The target was a DUF2255 family protein from the Terrabacteria group.

Target sequence: MAAPFPPSLLRRLSRAYSIKIETRDRADAPWHRTTVWVAVDQATGAVYVRSVRGPRGNWYRRLLANPQGSVAVSDERVGVKAVPATADEITLVSDLFQRKYANDQHMLAIQRPEVVPATFQLVPAEV

Starting minibinder sequence: MSKYEYLEKLRSLERKMKRLKEKHPEFSKENPDEFLDDDALDKYKGLSEETKKELRDYSYIYFNYLYYYEKYKQQ

Folding the sequences together gives this model.
Amino acid sequence: MAAPFPPSLLRRLSRAYSIKIETRDRADAPWHRTTVWVAVDQATGAVYVRSVRGPRGNWYRRLLANPQGSVAVSDERVGVKAVPATADEITLVSDLFQRKYANDQHMLAIQRPEVVPATFQLVPAEV
Amino acid sequence: MSKYEYLEKLRSLERKMKRLKEKHPEFSKENPDEFLDDDALDKYKGLSEETKKELRDYSYIYFNYLYYYEKYKQQ
């Protein structure tokens, strides 16, 4: 079981409309920042992101090649490791997004069948 | 949702995208699916945070259009 994020960070992630995910091809490469939606499973404290571009999303491909990244919310930045979501987690994350973004006109874009597999759990890690 | 309801959504989203293209003609030839990446926005100097937010919203509108387009096709 991965170490949890601090509770205050989980609250900020839960409330934030979007966050910046920071990714790079490898440890000495430049960082790239992408605006992404984020969901928190309140029962476990697990944090999830999904590429609305699916497997073609640049940040998603970078995290497949190099799972070390960071997230920024407001003025806080935290190192993370990306772990590909299981089939059960993909379904869970679709439900989490539906609850968090229920009335957002764009929520259905993240539920497209071709993009839902592009889902990561983020766990705390040194960058 | 019926075929007609999907078509109404597509028309509404097309109008939103048209208004955004008219407001920001310098981006009318750009692919709207890239504006969530800061790399795409950083190509342009002097963009306000308000404009960046509108361009990110444009990306979300585009992805929503793709969703309804696929659903409409399946009818």
């Amino acid at each position: 079981m991965a170490a949890p994020f601090p509770p205050s960070l989980l609250r900020r992630l839960s409330r934030a409309y979007s966050i910046k995910i920071e990714t790079r091809d490898r440890a000495d490469a430049p960082w790239h920042r992408t605006t992404v939606w984020v969901a928190v499973d309140q029962a476990t404290g697990a944090v999830y992101v999904r590429s609305v571009r699916g497997p073609r999303g640049n940040w998603y491909r970078r995290l497949l090649a190099n799972p070390q990244g960071s997230v920024a919310v407001s003025d806080e930045r935290v190192g993370v490791k990306a772990v590909p979501a299981t089939a059960d987690e993909i379904t869970l994350v679709s439900d989490l997004f539906q609850r968090k973004y229920a009335n957002d006109q764009h929520m259905l874009a993240i539920q497209r069948p071709e993009v839902v597999p592009a889902t990561f759990q983020l766990v705390p890690a040194e960058v | 949702m019926s075929k007609y309801e999907y078509l109404e959504k597509l028309r509404s989203l097309e109008r939103k995208m048209k208004r955004l293209k008219e407001k920001h003609p310098e981006f009318s030839k750009e692919n709207p699916d890239e504006f969530l990446d800061d790399d795409a926005l950083d190509k342009y100097k002097g963009l306000s945070e308000e404009t960046k937010k509108e361009l990110r919203d444009y990306s979300y509108i585009y992805f929503n259009y793709l969703y309804y387009y696929e659903k409409y096709k399946q009818q």

All structures and outcomes described here were predicted by computation, and none was measured in an experiment.

## Design 1: E34L

One would expect the E34L variant to bind the target about as tightly as the starting design. The glutamate, in a binder loop, had only grazed target R53, whereas leucine rested against it. Binder D37 also gained a hydrogen bond to target N58. These additions brought no clear benefit, so the starting design remained the running best.

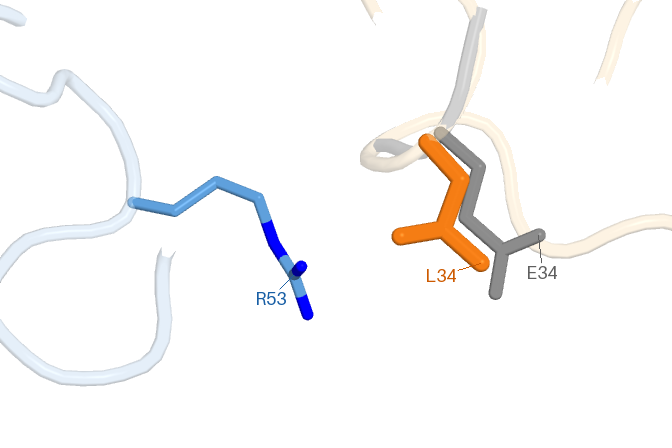
The E34L swap beside target R53, with the old side chain in gray, the new one in orange and the target residue in blue. Throughout, dashed lines are the polar contacts of just the one model drawn; the text goes by what most predictions agree on, which may be fewer bonds.

## Design 2: F63D

Predicted affinity for the target after F63D was sharply reduced. The phenylalanine, on the binder's third helix, had lain against target V52 and R53, and with aspartate there the complex could not be modelled reliably. A nearby arginine might seem to invite an acid, but a short, charged side chain probably could not replace the ring's broad nonpolar surface.

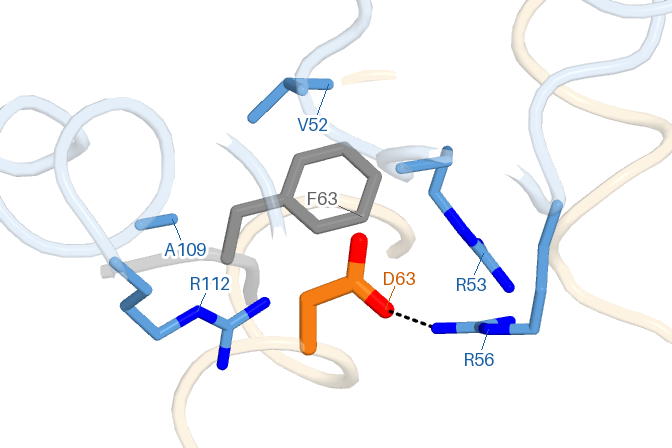
The F63D swap with target V52, R53, R56, A109 and R112.

## Design 3: Y68P

By the model's reckoning, the Y68P variant was a far weaker binder than the running best. The tyrosine had leaned on target L108 from the third helix, and the variant had no dependable placement on the target. Proline lacks the backbone NH that a helix uses for hydrogen bonding, so it may have distorted the helix as well as removing the ring.

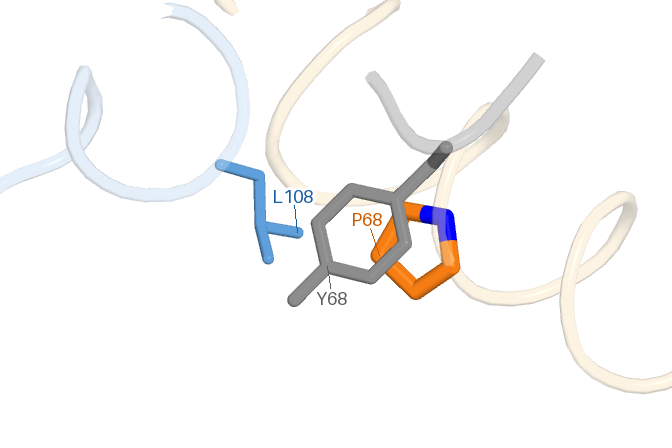
The Y68P swap beside target L108.

## Design 4: R56K

The R56K variant would be expected to bind more weakly than the running best. Binder R56, on the third helix, had rested on target T35 despite the like charge of target K20 nearby. Lysine kept the charge but made no lasting contact, which suggested that arginine's reach and flat end mattered.

Binder L36 also lost its backbone hydrogen bond and packing with target T35, and binder K16 its hydrogen bond to target Q105. New bonds from binder D33 to target R53 and the target's own R56, and from binder D37 to target N58, did not compensate.

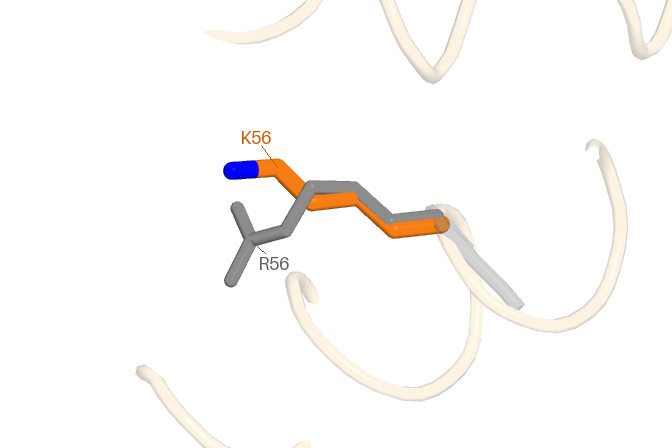
The R56K swap, with the old binder laid onto the new pose and no target residue close enough to be drawn.

## Design 5: F63N

After F63N, computed affinity for the target was reduced. Asparagine gave up the ring's contacts with target V52 and R53, instead touching target A109 and R112 and hydrogen bonding to the latter. The binder shifted, so that its L36 lost the backbone bond to target T35 and moved against target V52 and R53. The ring had apparently helped to hold the binder in register.

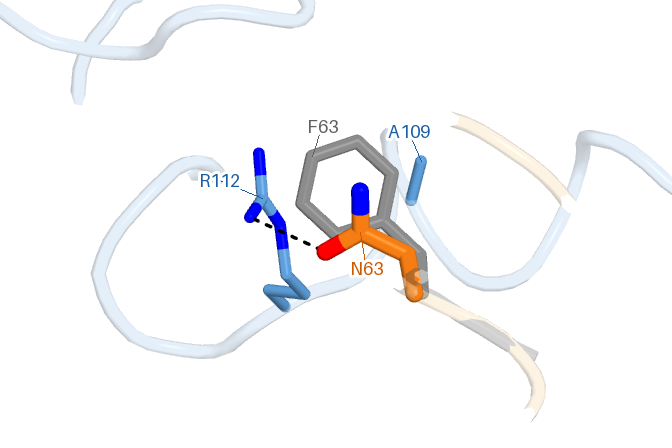
The F63N swap with target A109 and R112, the old binder laid onto the new pose.

## Design 6: Y67W

The model judged the Y67W variant a weaker binder than the running best. Tryptophan met target L108 and R112 from the third helix, just as tyrosine had. Elsewhere, binder N64 gained a hydrogen bond to the backbone of target A109, but binder L36 no longer packed against target T35, and binder Y60 lost a backbone hydrogen bond with target H106. The larger ring may have nudged the rest of the interface without finding new partners itself.

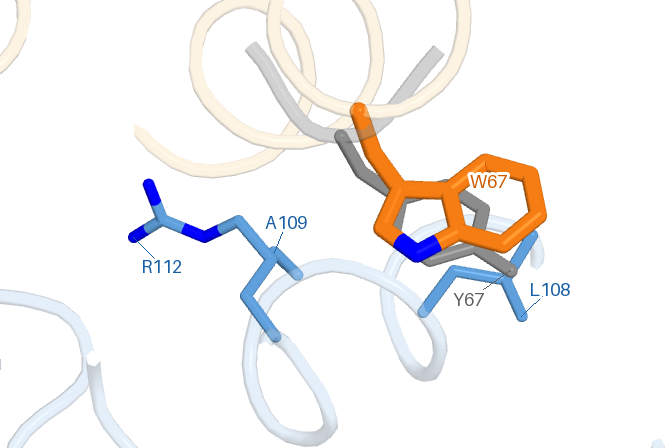
The Y67W swap with target L108, A109 and R112.

## Design 7: I61T

One would expect I61T to loosen binding relative to the running best. Isoleucine on the third helix had sat against target H106, while threonine only brushed target Q105. The binder moved, losing the salt bridge from its D33 to target R53 and the hold of its L36 on target T35, although the loop found other contacts. Both side chains branch next to the backbone, so threonine's polarity or smaller size was the likely cause.

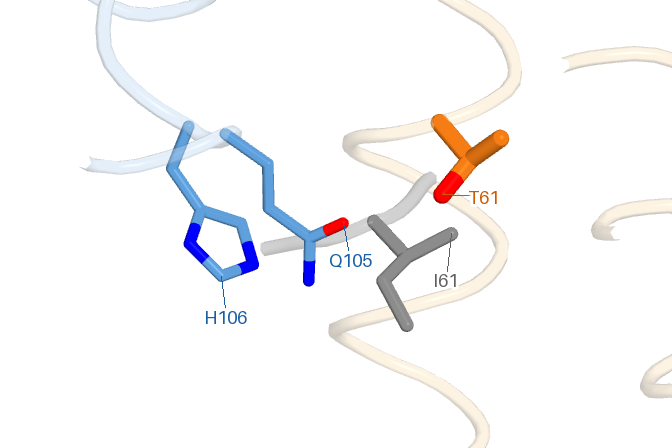
The I61T swap with target Q105 and H106.

## Design 8: Y60L

Modelled affinity after Y60L fell steeply. The tyrosine, on the third helix, had nestled against target W37 and H106 and shared a backbone hydrogen bond with the latter. With leucine, no trustworthy arrangement of the complex emerged. Leucine is hydrophobic but neither flat nor as long, so it probably could not meet these aromatic target residues as a ring could.

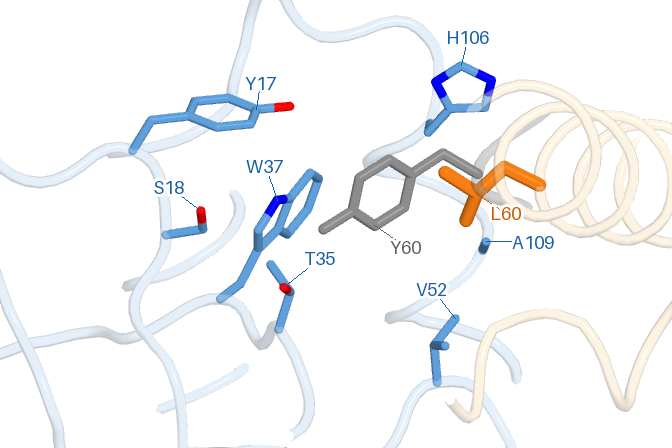
The Y60L swap among target residues including T35, W37, V52, H106 and A109.

## Design 9: R56F

The R56F variant was predicted to be a much weaker binder than the running best. The swap removed the positive charge near target K20, but also the arginine that had lain on target T35, and the binder could no longer be placed with confidence. Since lysine had also fared poorly, neither charge nor a flat surface alone seemed enough to stand in for arginine.

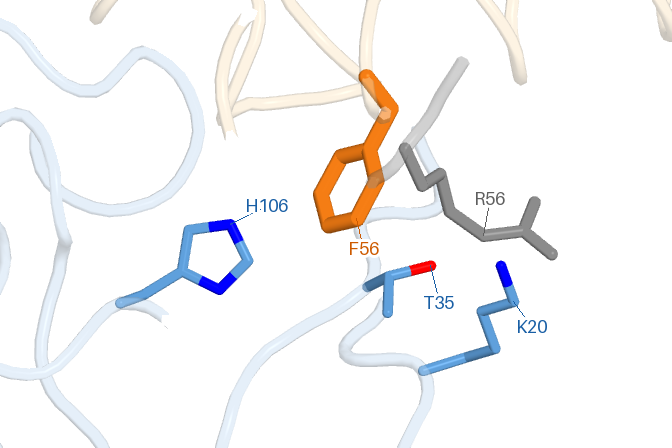
The R56F swap with target K20, T35 and H106.

## Design 10: Y60W

One would expect the Y60W variant, compared with the running best, to bind the target more tightly. Tryptophan kept the contacts with target W37 and H106 and extended them to target V52 and A109. The backbone hydrogen bond with target H106 was no longer seen, and binder Y68 eased away from target L108, while binder D37 gained a hydrogen bond to target N58.

Read alongside Y60L, this suggested a largely nonpolar patch that rewarded a broad aromatic surface and had room for more than tyrosine offered. Y60W was carried forward as the new running best.

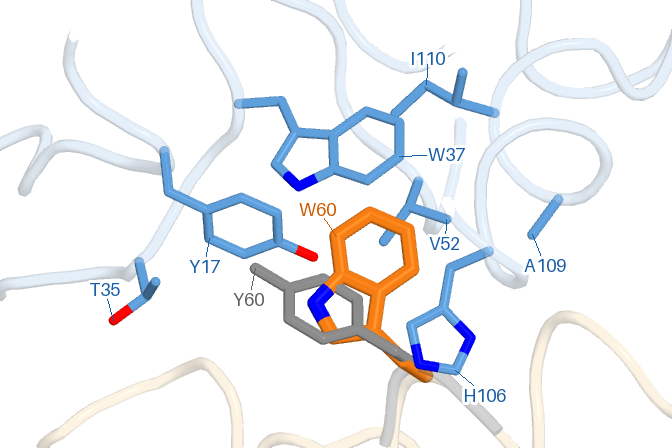
The Y60W swap among target residues including W37, V52, H106, A109 and I110.

## Design 11: D37Y

Predicted affinity after D37Y was greatly reduced. In the running best, this loop aspartate hydrogen bonded to target T34 and N58 and formed a salt bridge with target R53. The tyrosine variant yielded no convincing pose. A bulky, neutral ring presumably could not reproduce a polar network organized around a compact carboxylate.

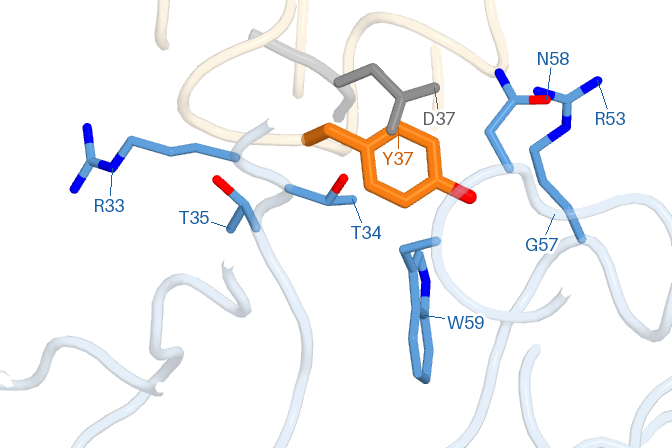
The D37Y variant laid onto the earlier design's pose, with target residues including T34, R53 and N58.

## Design 12: I61V

By the model's reckoning, the I61V variant was about as good a binder as the running best, and the swap was not kept. With W60 in place, binder I61 only skimmed target H106, and valine did the same. Valine is close to threonine in shape, which hinted that polarity had been the trouble with I61T, although that swap was made before Y60W.

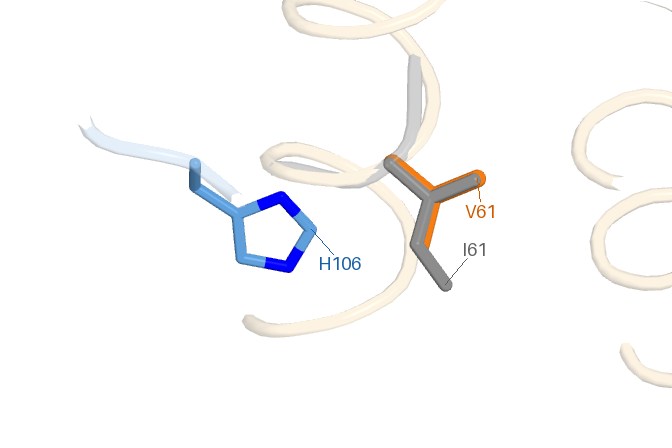
The I61V swap beside target H106.

## Design 13: R19K

The R19K variant would be expected to bind about as tightly as the running best. Neither arginine nor lysine at this position on the binder's first helix made persistent contact with the target. A swap that preserved charge away from the interface had little evident means of changing binding, and R19 stayed.

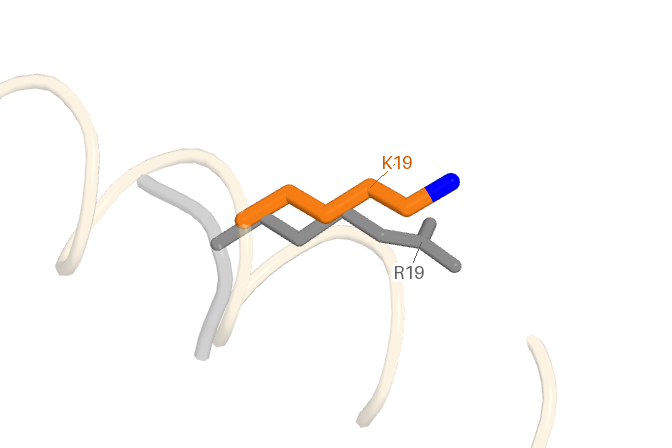
The R19K swap, with no target residue near enough to be drawn.

## Design 14: L66I

Computed affinity after L66I was essentially unchanged. Leucine on the third helix had made only glancing contact with target R112, and isoleucine settled against it more fully. As with E34L, closer contact with a flexible arginine side chain seemed to be worth little by itself. The running best kept its leucine.

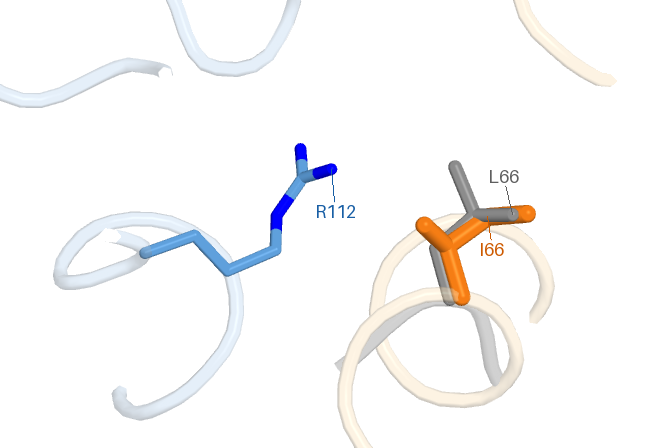
The L66I swap beside target R112.

## Design 15: Y68K

In the model, the Y68K variant was a far weaker binder than the running best. No reliable complex was found, even though the tyrosine had by now hardly any contact with target L108. The contacts therefore did not explain the result. Lysine is comfortable in helices, so the helix distortion suspected for proline could not account for both swaps, and the tyrosine itself may have mattered.

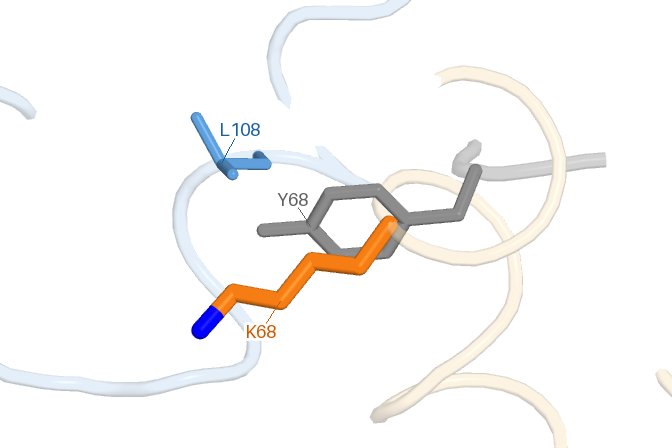
The Y68K swap beside target L108.

## Design 16: D39N

One would expect the D39N variant to bind much more weakly than the running best. The aspartate, on the binder's second helix, had touched and hydrogen bonded to target H32 and formed a salt bridge with target R62. With asparagine, the binder's position became uncertain. Because asparagine is nearly the same size and can still form hydrogen bonds, the lost negative charge was the likeliest explanation.

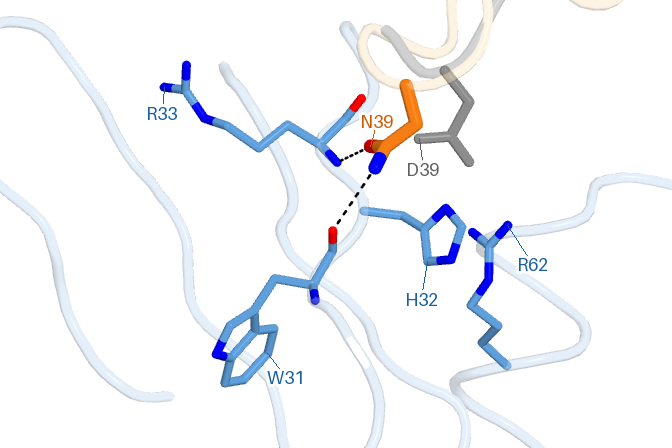
The D39N swap with target W31, H32, R33 and R62.

## Design 17: D37T

After D37T, predicted affinity dropped a long way. The binder adopted a different pose, in which threonine merely grazed target A109 and made none of the aspartate's bonds to target T34, N58 and R53. Both a small polar residue and a large aromatic one had now fared badly here, pointing to a need for the carboxylate beyond any limit on size.

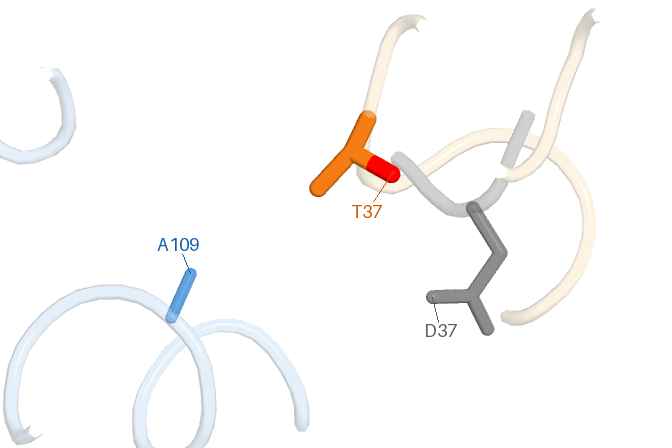
The D37T swap with target A109, the old binder laid onto the new pose.

## Design 18: F63L

The model rated the F63L variant a much weaker binder than the running best. Leucine still touched target V52 but traded target R53 for A109. The backbone hydrogen bonds from binder L36 to target T35 and from binder D38 to target R33 disappeared, as did the bond from binder D37 to target T34.

New loop contacts with target R56 and N58 did not make up the difference. With acidic, polar and aliphatic replacements all falling short, the phenyl ring's fit against target V52 and R53 appeared to be what counted.

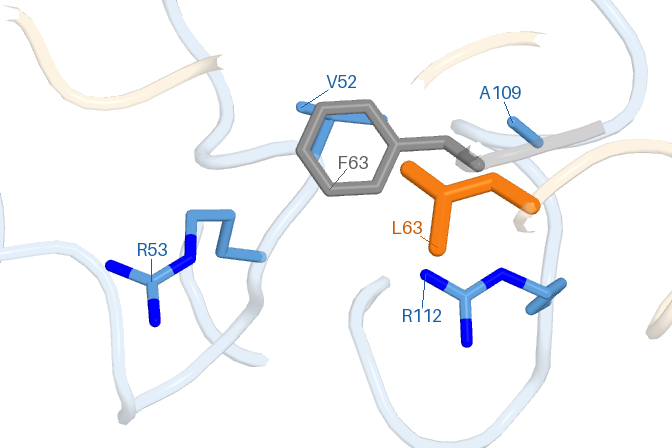
The F63L swap with target V52, R53, A109 and R112.

## Design 19: N64T

One would expect the N64T variant to bind the target far more tightly than the running best. Asparagine, on the third helix, had hydrogen bonded to the backbone of target Q105 and rested against target H106. Threonine instead hydrogen bonded to H106 itself. Its shorter side chain may have placed a hydroxyl at a better distance from the histidine that binder W60 also touched, though this exchange alone did not clearly explain so large a gain. N64T was kept.

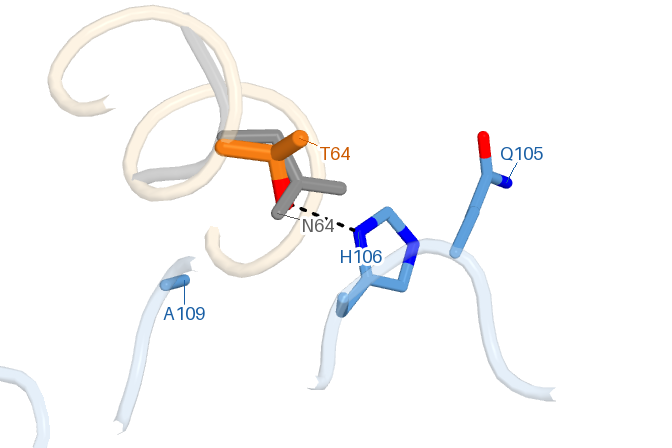
The N64T swap with target Q105, H106 and A109.

## What this target wants from a binder

The best design overall was Y60W/N64T, which had a confidently modelled interface and was predicted to bind far better than the starting design.

Final sequence: MSKYEYLEKLRSLERKMKRLKEKHPEFSKENPDEFLDDDALDKYKGLSEETKKELRDYSWIYFTYLYYYEKYKQQ

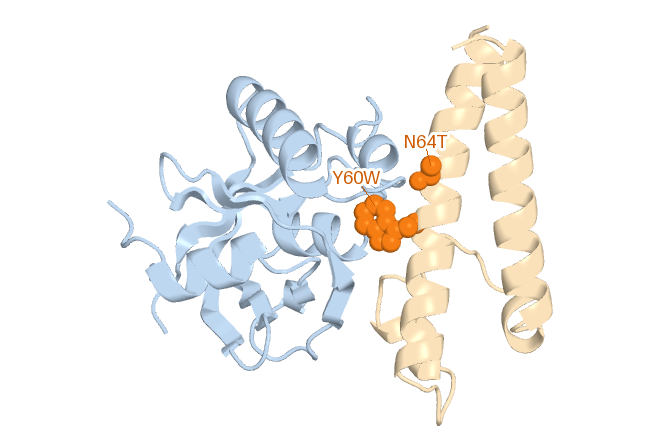
The whole final complex, with the target in pale blue, the binder in pale orange and the Y60W/N64T side chains as orange spheres.

The predictions favored an acidic stretch across the binder's loop and the start of its second helix, facing a basic part of the target. Binder D37 engaged target T34, N58 and R53, binder D39 engaged target H32 and R62, and neither tolerated the neutral replacements tried. Binder D33 added a salt bridge to target R53, and binder D38 paired with target K20 and R33. Backbone hydrogen bonds from binder L36 and D38 to target T35 and R33 aligned this stretch, and designs that lost them fared worse.

On the binder's third helix, the predictions favored tryptophan at 60 against target W37, V52, H106 and A109, phenylalanine at 63 against target V52 and R53, and threonine at 64 to bond with target H106. They also favored keeping arginine at 56, a nonpolar branched residue at 61, and tyrosines at 67 and 68. The swaps tried at binder positions 19, 34 and 66 made little difference. The changes to avoid were neutralizing the aspartates at 37 and 39, replacing the aromatic rings at 60, 63 or 68 with nonaromatic side chains, and enlarging the ring at 67, where tryptophan found no new partner.